The target is a type II toxin-antitoxin system RelE/ParE family toxin from bacteria.

Target sequence: MENHPYFESEAPGRKPCIWLFDSLEVLRDSPDAVKDVIGHALDEAQAGRKASGAKPLTGDKAFKGGKVLEVVDDFDGDTYRAVYTVRFADALYVLHTFMKKSTTGRETPKHEIELIKRRLAFAEEHYRKHVALFTRGGKKGKRP

Starting binder sequence: SIFDILSDEDKEIIKKMYEAFKDKYNVKSPEELLDYIVDNGIPLTMAVDENGKVKKLVIDLKEEQ

This is the structural model for those sequences.
Amino acid sequence: MENHPYFESEAPGRKPCIWLFDSLEVLRDSPDAVKDVIGHALDEAQAGRKASGAKPLTGDKAFKGGKVLEVVDDFDGDTYRAVYTVRFADALYVLHTFMKKSTTGRETPKHEIELIKRRLAFAEEHYRKHVALFTRGGKKGKRP
Amino acid sequence: SIFDILSDEDKEIIKKMYEAFKDKYNVKSPEELLDYIVDNGIPLTMAVDENGKVKKLVIDLKEEQ
């Protein structure tokens, strides 16, 4: 059952956001303009919407299905990226944030792809372990 | 209650949140904090380390608005 405005609380119905490892610190150290763009995209994803400007991450079969997304923002000659997944109904995981000096290419380097794959596997196990907690944070609270 | 069905690890997460935020939200127990979070649809935001331990707890509530 996907989120529907009619069946969900209208007040802040944002699902939990879990920042893996250094991903929060790296974003916090980014320029304010970058934090605004990426932060807005993550806020939309927490609300169950697809953020404008978010694109499916490519470069590996592990990302098939379009549920691993990246948001890219260019600032002052550098490219900032946040990779997150909406694969889980009740939690958003930010897998990786990083900066790459601007070049003509926008492809994610192979070492970043391998790191993201490992963090996606970590997220799957972590979500399974904590799903009862996360389900309560964003759903109707009525219990029999 | 919702609190009672949580794992011991998840209960500990809520207890830590209670100690950190009880005065801010005027709640008197971890159970009451969890009820407040659920009733108001407030997202649990946290940073976790490589062992799955919580490094930082953020309740990103109305204070940012």
């Amino acid at each position: 059952m996907e989120n529907h405005p009619y069946f969900e609380s209208e007040a802040p119905g944002r699902k939990p956001c879990i920042w893996l490892f250094d991903s929060l610190e790296v974003l916090r150290d980014s320029p304010d303009a970058v934090k605004d763009v990426i932060g807005h995209a993550l806020d939309e994803a927490q609300a169950g919407r697809k953020a404008s400007g978010a694109k499916p991450l490519t470069g590996d079969k592990a990302f098939k299905g379009g549920k691993v997304l990246e948001v890219v923002d260019d600032f002052d000659g550098d490219t900032y990226r946040a990779v997150y997944t909406v694969r889980f109904a009740d939690a958003l995981y930010v897998l990786h944030t990083f900066m790459k000096k601007s070049t003509t290419g926008r492809e994610t380097p192979k070492h970043e792809i391998e790191l993201i794959k490992r963090r996606l596997a970590f997220a799957e196990e972590h979500y399974r372990k904590h799903v009862a907690l996360f389900t309560r944070g964003g759903k109707k609270g009525k219990r029999p | 209650s919702i609190f009672d069905i949580l794992s011991d690890e998840d209960k500990e997460i809520i207890k830590k949140m209670y100690e950190a935020f009880k005065d801010k939200y005027n709640v008197k127990s971890p159970e009451e904090l969890l009820d407040y979070i659920v009733d108001n649809g407030i997202p649990l935001t946290m940073a976790v380390d490589e062992n799955g331990k919580v490094k930082k707890l953020v309740i990103d509530l109305k204070e940012e608005q």

All structures and outcomes described here were computed, and none has been checked by experiment.

## Round 1

The first changes were I14L+V48L. Binder I14, in the first helix, lay against target L133. V48, in the first strand, touched target I18 and L20 and made backbone hydrogen bonds with W19 and F21.

The pair appeared to leave predicted affinity lower, so the starting design remained the running best. L48 kept the old contacts and reached target F122 and H126, but L14 lost steady contact and the binder shifted. Either leucine may have fitted less well than the β-branched residue it replaced.

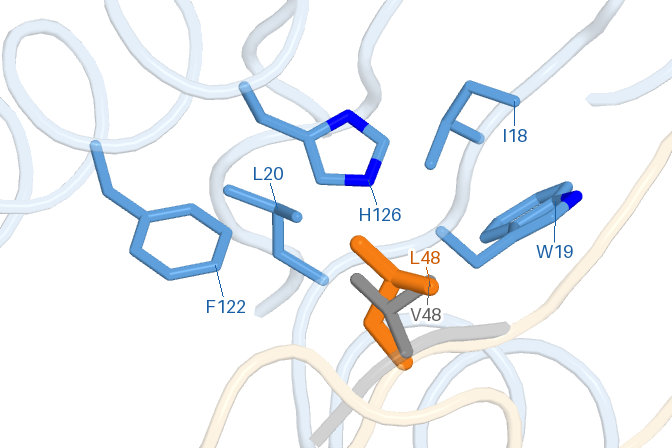
V48L near target I18, L20, F122 and H126, with the old side chain gray, the new one orange and target residues blue. These views use one predicted model apiece and draw its polar contacts as dashes; some don't hold up in repeat predictions, and the text doesn't count them.

## Round 2

Next came D10Q+G41W+P43Q. In the binder's first helix, D10 hydrogen-bonded to target H130 and touched L133. In a binder loop, G41 grazed target G13 and R14, while P43 rested on R14.

The complex was likely far looser than with the running best, and no reliable binding position emerged. Losing the aspartate's hydrogen bond or reshaping the loop could have been responsible, since glycine and proline both strongly influence backbone geometry.

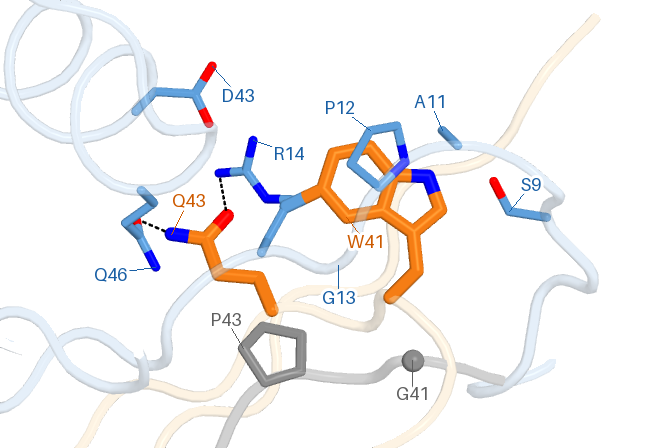
P43Q and G41W beside target P12, G13 and R14.

## Round 3

In V48I+E64L, the binder's V48 again started against target I18 and L20, while E64, in its C-terminal tail, had no steady partner.

These changes were predicted to be about neutral and were not kept. I48 added contacts with target F122 and H126, and L64 stayed unengaged. The binder shifted, and its T45 met target C17. A larger contact area evidently did not guarantee an advantage.

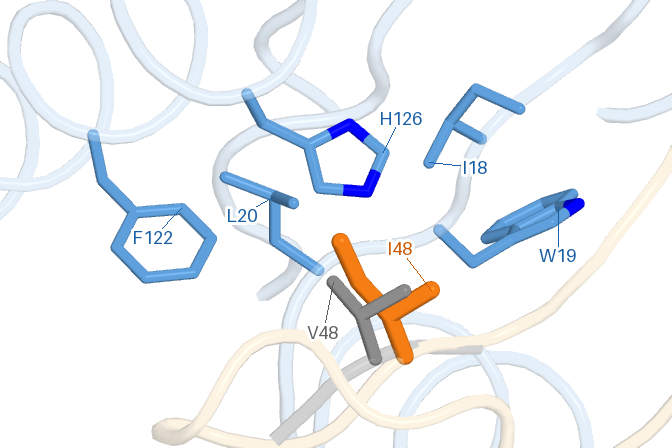
V48I among target I18, L20, F122 and H126.

## Round 4

I2L+L6Y+I14V altered the binder's N-terminal region, where I2 touched target R136 and both L6 and I14 touched L133.

Predicted affinity stood roughly level with that of the running best, which was retained. L2 still met target R136, Y6 spread across A132, L133 and R136, and V14 only brushed L133. The tyrosine may have offset the smaller valine, or these positions may simply have been tolerant.

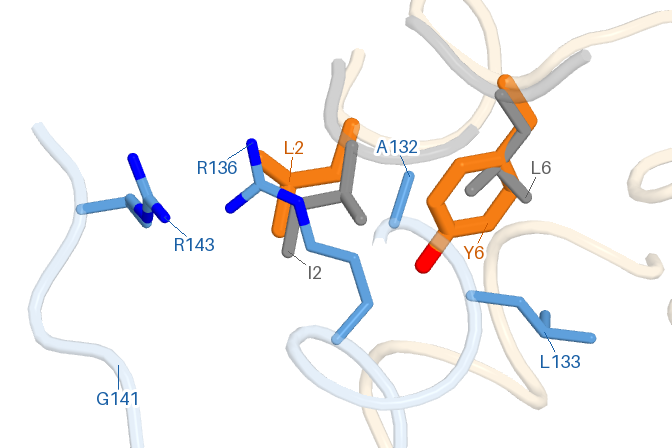
L6Y and I2L near target A132, L133 and R136.

## Round 5

E63Q+E64L removed two negative charges from the binder's tail, where neither glutamate had steady target contact.

The changes seemed to leave predicted affinity about where it was, and were set aside. Q63 remained free, while L64 reached target W19. Binder T45 gained contact with target C17, but binder L44 lost its backbone hydrogen bond to that residue, so gains and losses may have cancelled.

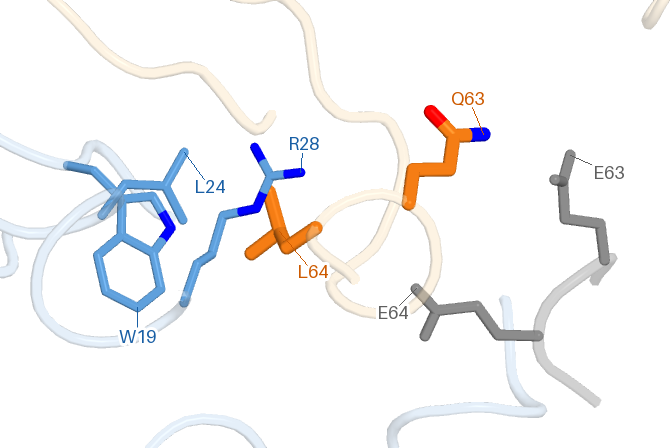
E64L and E63Q near target W19, L24 and R28, with the old binder laid onto the new pose.

## Round 6

This round tested I2L+I37A+M46Q. Binder I2 touched target R136, and I37, in the second helix, grazed G137. M46, in the first strand, lay against target I18 and formed backbone hydrogen bonds with C17 and W19.

The modelled complex was likely much looser than with the running best, and the binder could not be placed with confidence. I2L had been tolerated in round 4, which pointed toward the other changes. Glutamine may have been too polar beside target I18, or alanine too small to support the binder's fold.

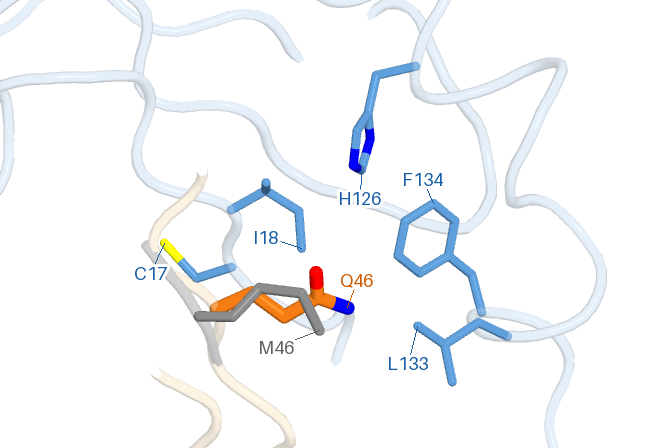
M46Q near target C17, I18, L133 and F134.

## Round 7

The changes were L44W+K56E+E64L. Binder L44, just before the first strand, touched target P16 and L133 and made a backbone hydrogen bond with C17. K56, in the second strand, sat close to the likewise positive target R28. E64 had no steady partner.

Together they were predicted to benefit binding, and this design became the running best. W44 kept the leucine's contacts, adding target F134 and a backbone hydrogen bond to target Q46. E56 formed a salt bridge with target R28, and L64 met L24. Binder T45 and L61 also gained contacts with target C17 and L42, respectively.

Broader nonpolar coverage and a repulsion turned into an attraction were both plausible causes. E64L had appeared in two neutral rounds, but no single change could be given the credit.

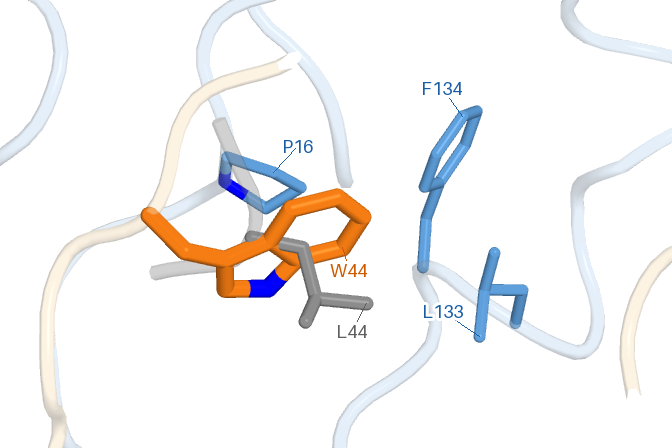
L44W against target P16, L133 and F134.

## Round 8

W44Q+A47I was applied to the new running best. Binder W44 covered target P16, L133 and F134, while A47, in the first strand, lightly touched W19 and L24.

Predicted affinity fell below that of the running best, and both changes were dropped. The binder adopted a different position, with Q44 only grazing target W19 and I47 making no steady contact. Glutamine was probably a poor substitute on that nonpolar patch, although the bulkier residue at 47 may also have interfered.

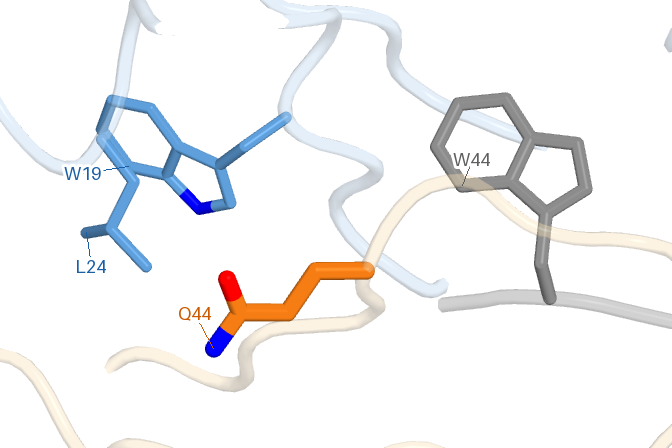
W44Q with target W19 and L24, the old binder laid onto the new pose.

## Round 9

Next was I2V+T45I. Binder I2 by now had no steady target contact. T45, in the first strand, touched target C17 and W19 and hydrogen-bonded to both, using the backbone of C17.

The pair appeared to leave predicted affinity higher, and it was carried forward into the running best. V2 had no steady partner, and I45 only brushed target C17, W19 and Q46. The contacts did not explain the gain, since the threonine's hydrogen bonds had disappeared.

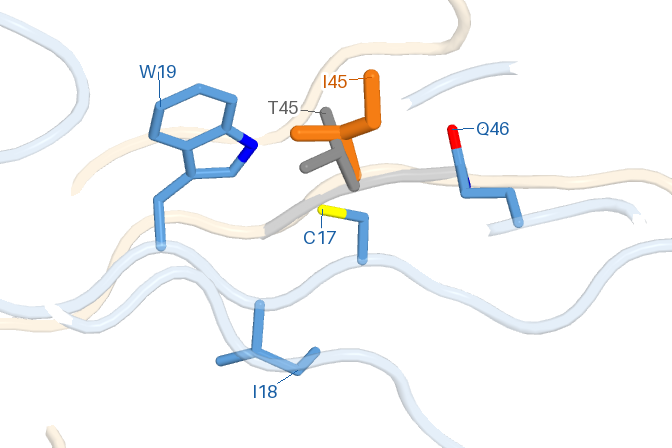
T45I beside target C17, W19 and Q46.

## Round 10

In I45S+V48I+E63Q, binder I45 started in light contact with target C17, W19 and Q46, V48 lay on I18 and L20, and E63 was unengaged.

The complex was likely about as tight as with the running best, which stayed in place. S45 touched target C17, and I48 again reached F122 and H126. Q63 hydrogen-bonded to target W19 and made a backbone hydrogen bond to R28, while binder L64 moved from L24 to W19 and L27. The tail seemed able to rearrange with little net effect.

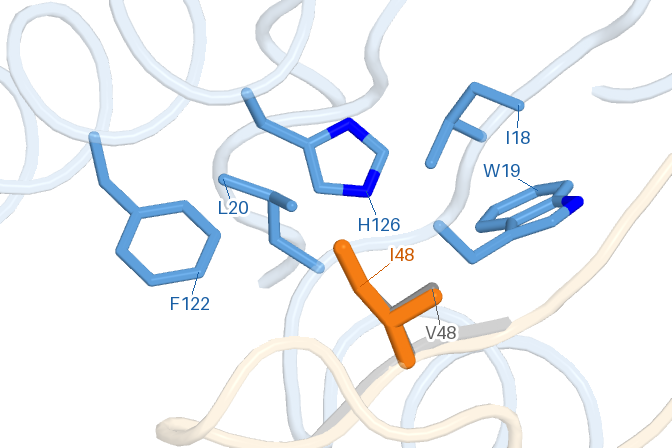
V48I near target I18, L20, F122 and H126.

## Round 11

E12K+V38L changed both binder helices. E12 had no steady target contact, and V38 skimmed target T135, R136 and G137.

The combination was predicted to be strongly detrimental and was discarded. K12 found no partner, and the binder sat differently, with L38 against target F122, E125, H126 and K129 and making a backbone hydrogen bond to H130. These contacts reflected a displaced binder. The charge reversal may have contributed by putting a lysine in the helix that had faced target K129 and H130.

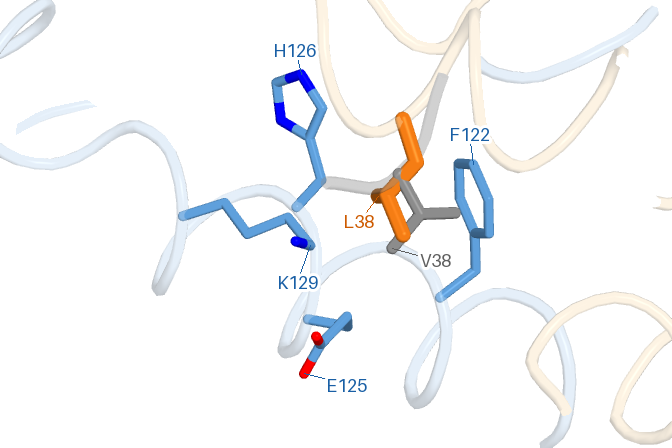
V38L with target F122, E125, H126 and K129, the old binder laid onto the new pose.

## Round 12

E31A+V38L+V48I followed. Binder E31, in the second helix, had no steady partner, V38 skimmed target T135 through G137, and V48 lay on I18 and L20.

Predicted affinity stood below that of the running best, so nothing was kept. A31 remained free, L38 rested on target R136, and I48 added F122 and H126. The contacts showed no obvious defect. V48I had been tolerated before, whereas both designs with V38L fared poorly, hinting that leucine did not suit position 38.

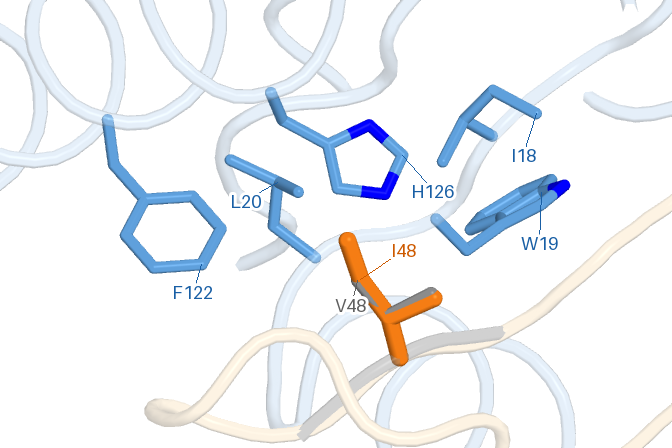
V48I alongside target I18, W19, L20, F122 and H126.

## Round 13

I45S+E63Q repeated round 10 without V48I. Binder I45 lightly touched target C17, W19 and Q46, and E63 had no steady contact.

Predicted affinity seemed to stay about where it was, and the running best was unchanged. S45 met target C17, Q63 was unengaged, and binder L64 lost target L24. The similar outcomes with and without V48I suggested that its extra contacts added little, and position 45 did not appear to require a nonpolar side chain.

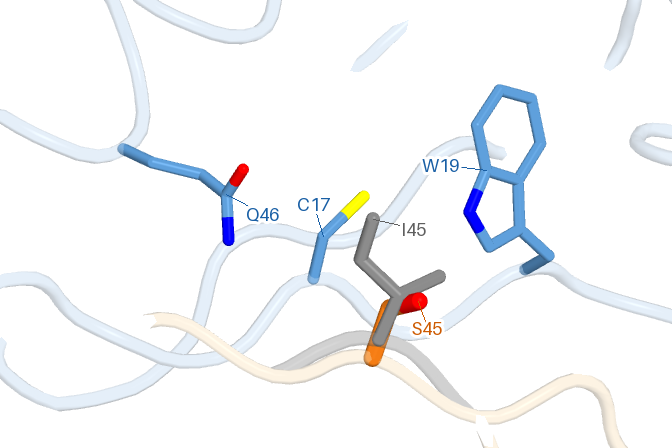
I45S beside target C17, W19 and Q46.

## Round 14

The changes were E50Y+G52Q+E56V. In the loop between the binder's strands, E50 touched target F21 and G52 grazed F122 and H126. E56 held the salt bridge with target R28.

The complex was likely far looser than with the running best, and no dependable arrangement was found. Valine could not form the salt bridge, and replacing glycine may have strained the turn or crowded the target, but these effects could not be separated.

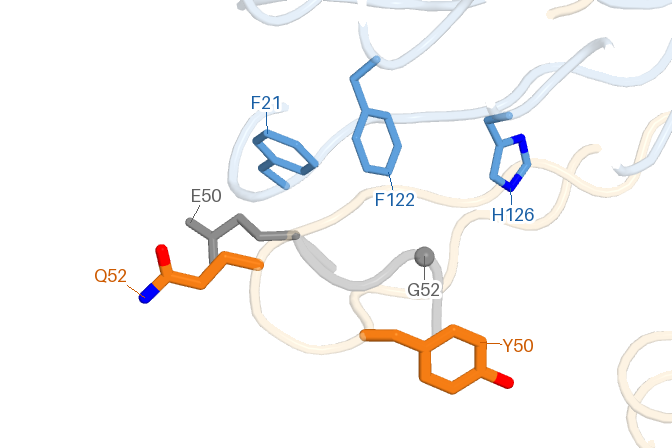
E50Y and G52Q near target F21, F122 and H126, with the variant laid onto the earlier design's pose.

## Round 15

A47I+K55F+E56Y involved both binder strands. A47 brushed target W19 and L24. K55 hydrogen-bonded to the backbone of target F21 and formed a salt bridge with E25, while E56 paired with R28.

The set was predicted to be highly detrimental and was rejected. I47 touched target L24, but neither aromatic residue made steady contact. The binder shifted, and its V48 lost target I18. This charged part of the target probably needed complementary charges, which aromatic rings could not supply.

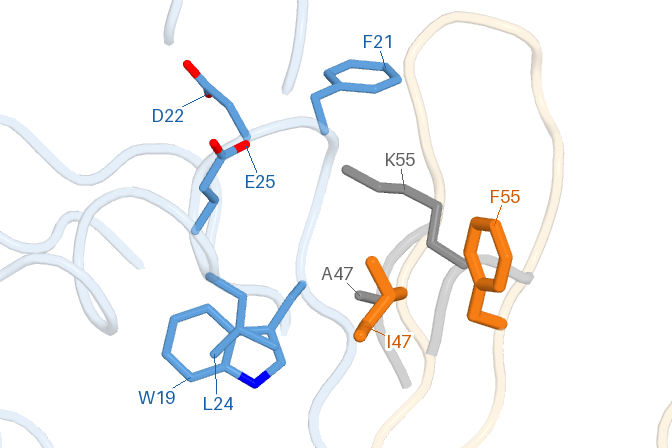
K55F and A47I near target W19, F21, L24 and E25.

## Round 16

D10S+G52V replaced the binder aspartate that hydrogen-bonded to target H130 and touched L133, along with the loop glycine that grazed target F122 and H126.

Predicted affinity stood far below that of the running best, and the binder's placement was uncertain. Serine may have been too short to preserve the hydrogen bond, and valine poorly suited to the turn. Either could have accounted for the result.

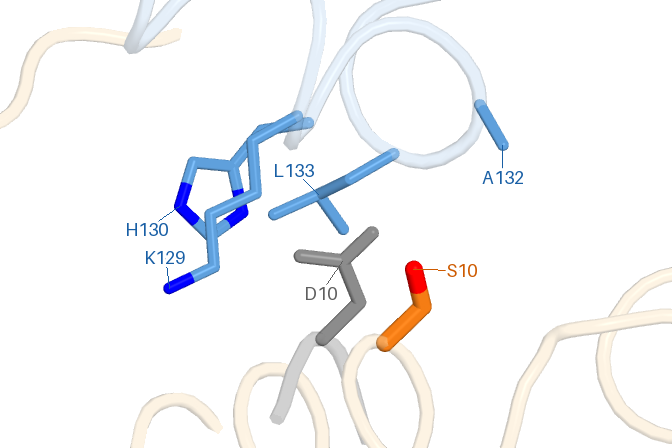
D10S near target K129, H130 and L133, with the variant laid onto the earlier design's pose.

## Round 17

In D10L+V38F, binder D10 again started against target H130 and L133, and V38 near T135 through G137.

The pair appeared to leave predicted affinity much lower and was not kept. L10 had no steady contact, and F38 only grazed target L133. As the binder shifted, its L6 lost target A132 and L133, and its E9 lost a salt bridge with K129. New contacts from binder V2, D35 and V48, to target L133, R136 and H126 respectively, did not compensate. Losing the aspartate may have unseated the first helix, though the bulky phenylalanine could also have done so.

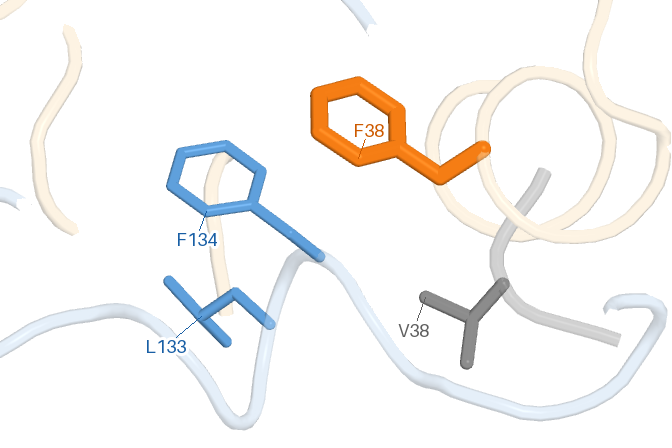
V38F near target L133 and F134, with the old binder laid onto the new pose.

## Round 18

D10W+A47L+L61W enlarged three binder residues. D10 hydrogen-bonded to target H130, A47 brushed W19 and L24, and L61, in the tail, lay against W19 and G39.

The complex was likely much looser than with the running best, with no trustworthy binding position, and the changes were dropped. Crowding at any of these sites, or the loss of the aspartate's hydrogen bond, was a plausible cause.

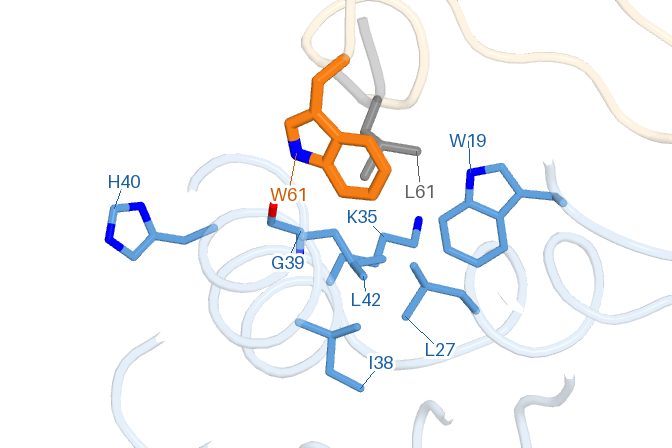
L61W near target W19, L27, G39 and L42.

## What the predictions favored

The best design came from round 9 and carried I2V+L44W+T45I+K56E+E64L. It was predicted to bind far better than the starting design, with a confidently modelled interface.

Final binder sequence: SVFDILSDEDKEIIKKMYEAFKDKYNVKSPEELLDYIVDNGIPWIMAVDENGKVKELVIDLKELQ

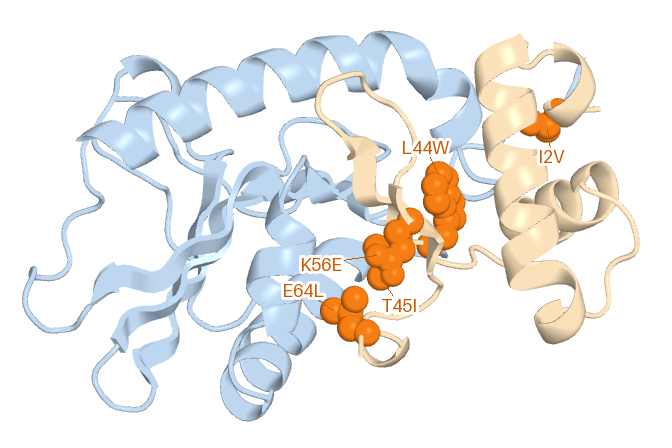
The final complex, with the target pale blue, the binder pale orange and the side chains that differ from the start shown as orange spheres.

The predictions favored a binder whose positions 44, 46 and 48 paired through their backbone with target C17 through F21. Nonpolar side chains suited this stretch: tryptophan at 44 over target P16, L133 and F134, methionine at 46 against I18 and F134, and valine or isoleucine at 48 against I18 and L20.

Complementary polar groups flanked this core. Binder K55 and E56 paired with target E25 and R28, while binder E9 and D10 engaged target K129 and H130. Binder L6 and I13 covered target L133, and L61 lay against W19. Positions 2, 45, 63 and 64 appeared more forgiving.

The predictions disfavored designs that replaced D10, G41, P43 or G52, enlarged V38 or A47, put glutamine at 44 or 46, or removed the charges at 55 and 56. Because those changes always came with others, each was a caution rather than an isolated effect.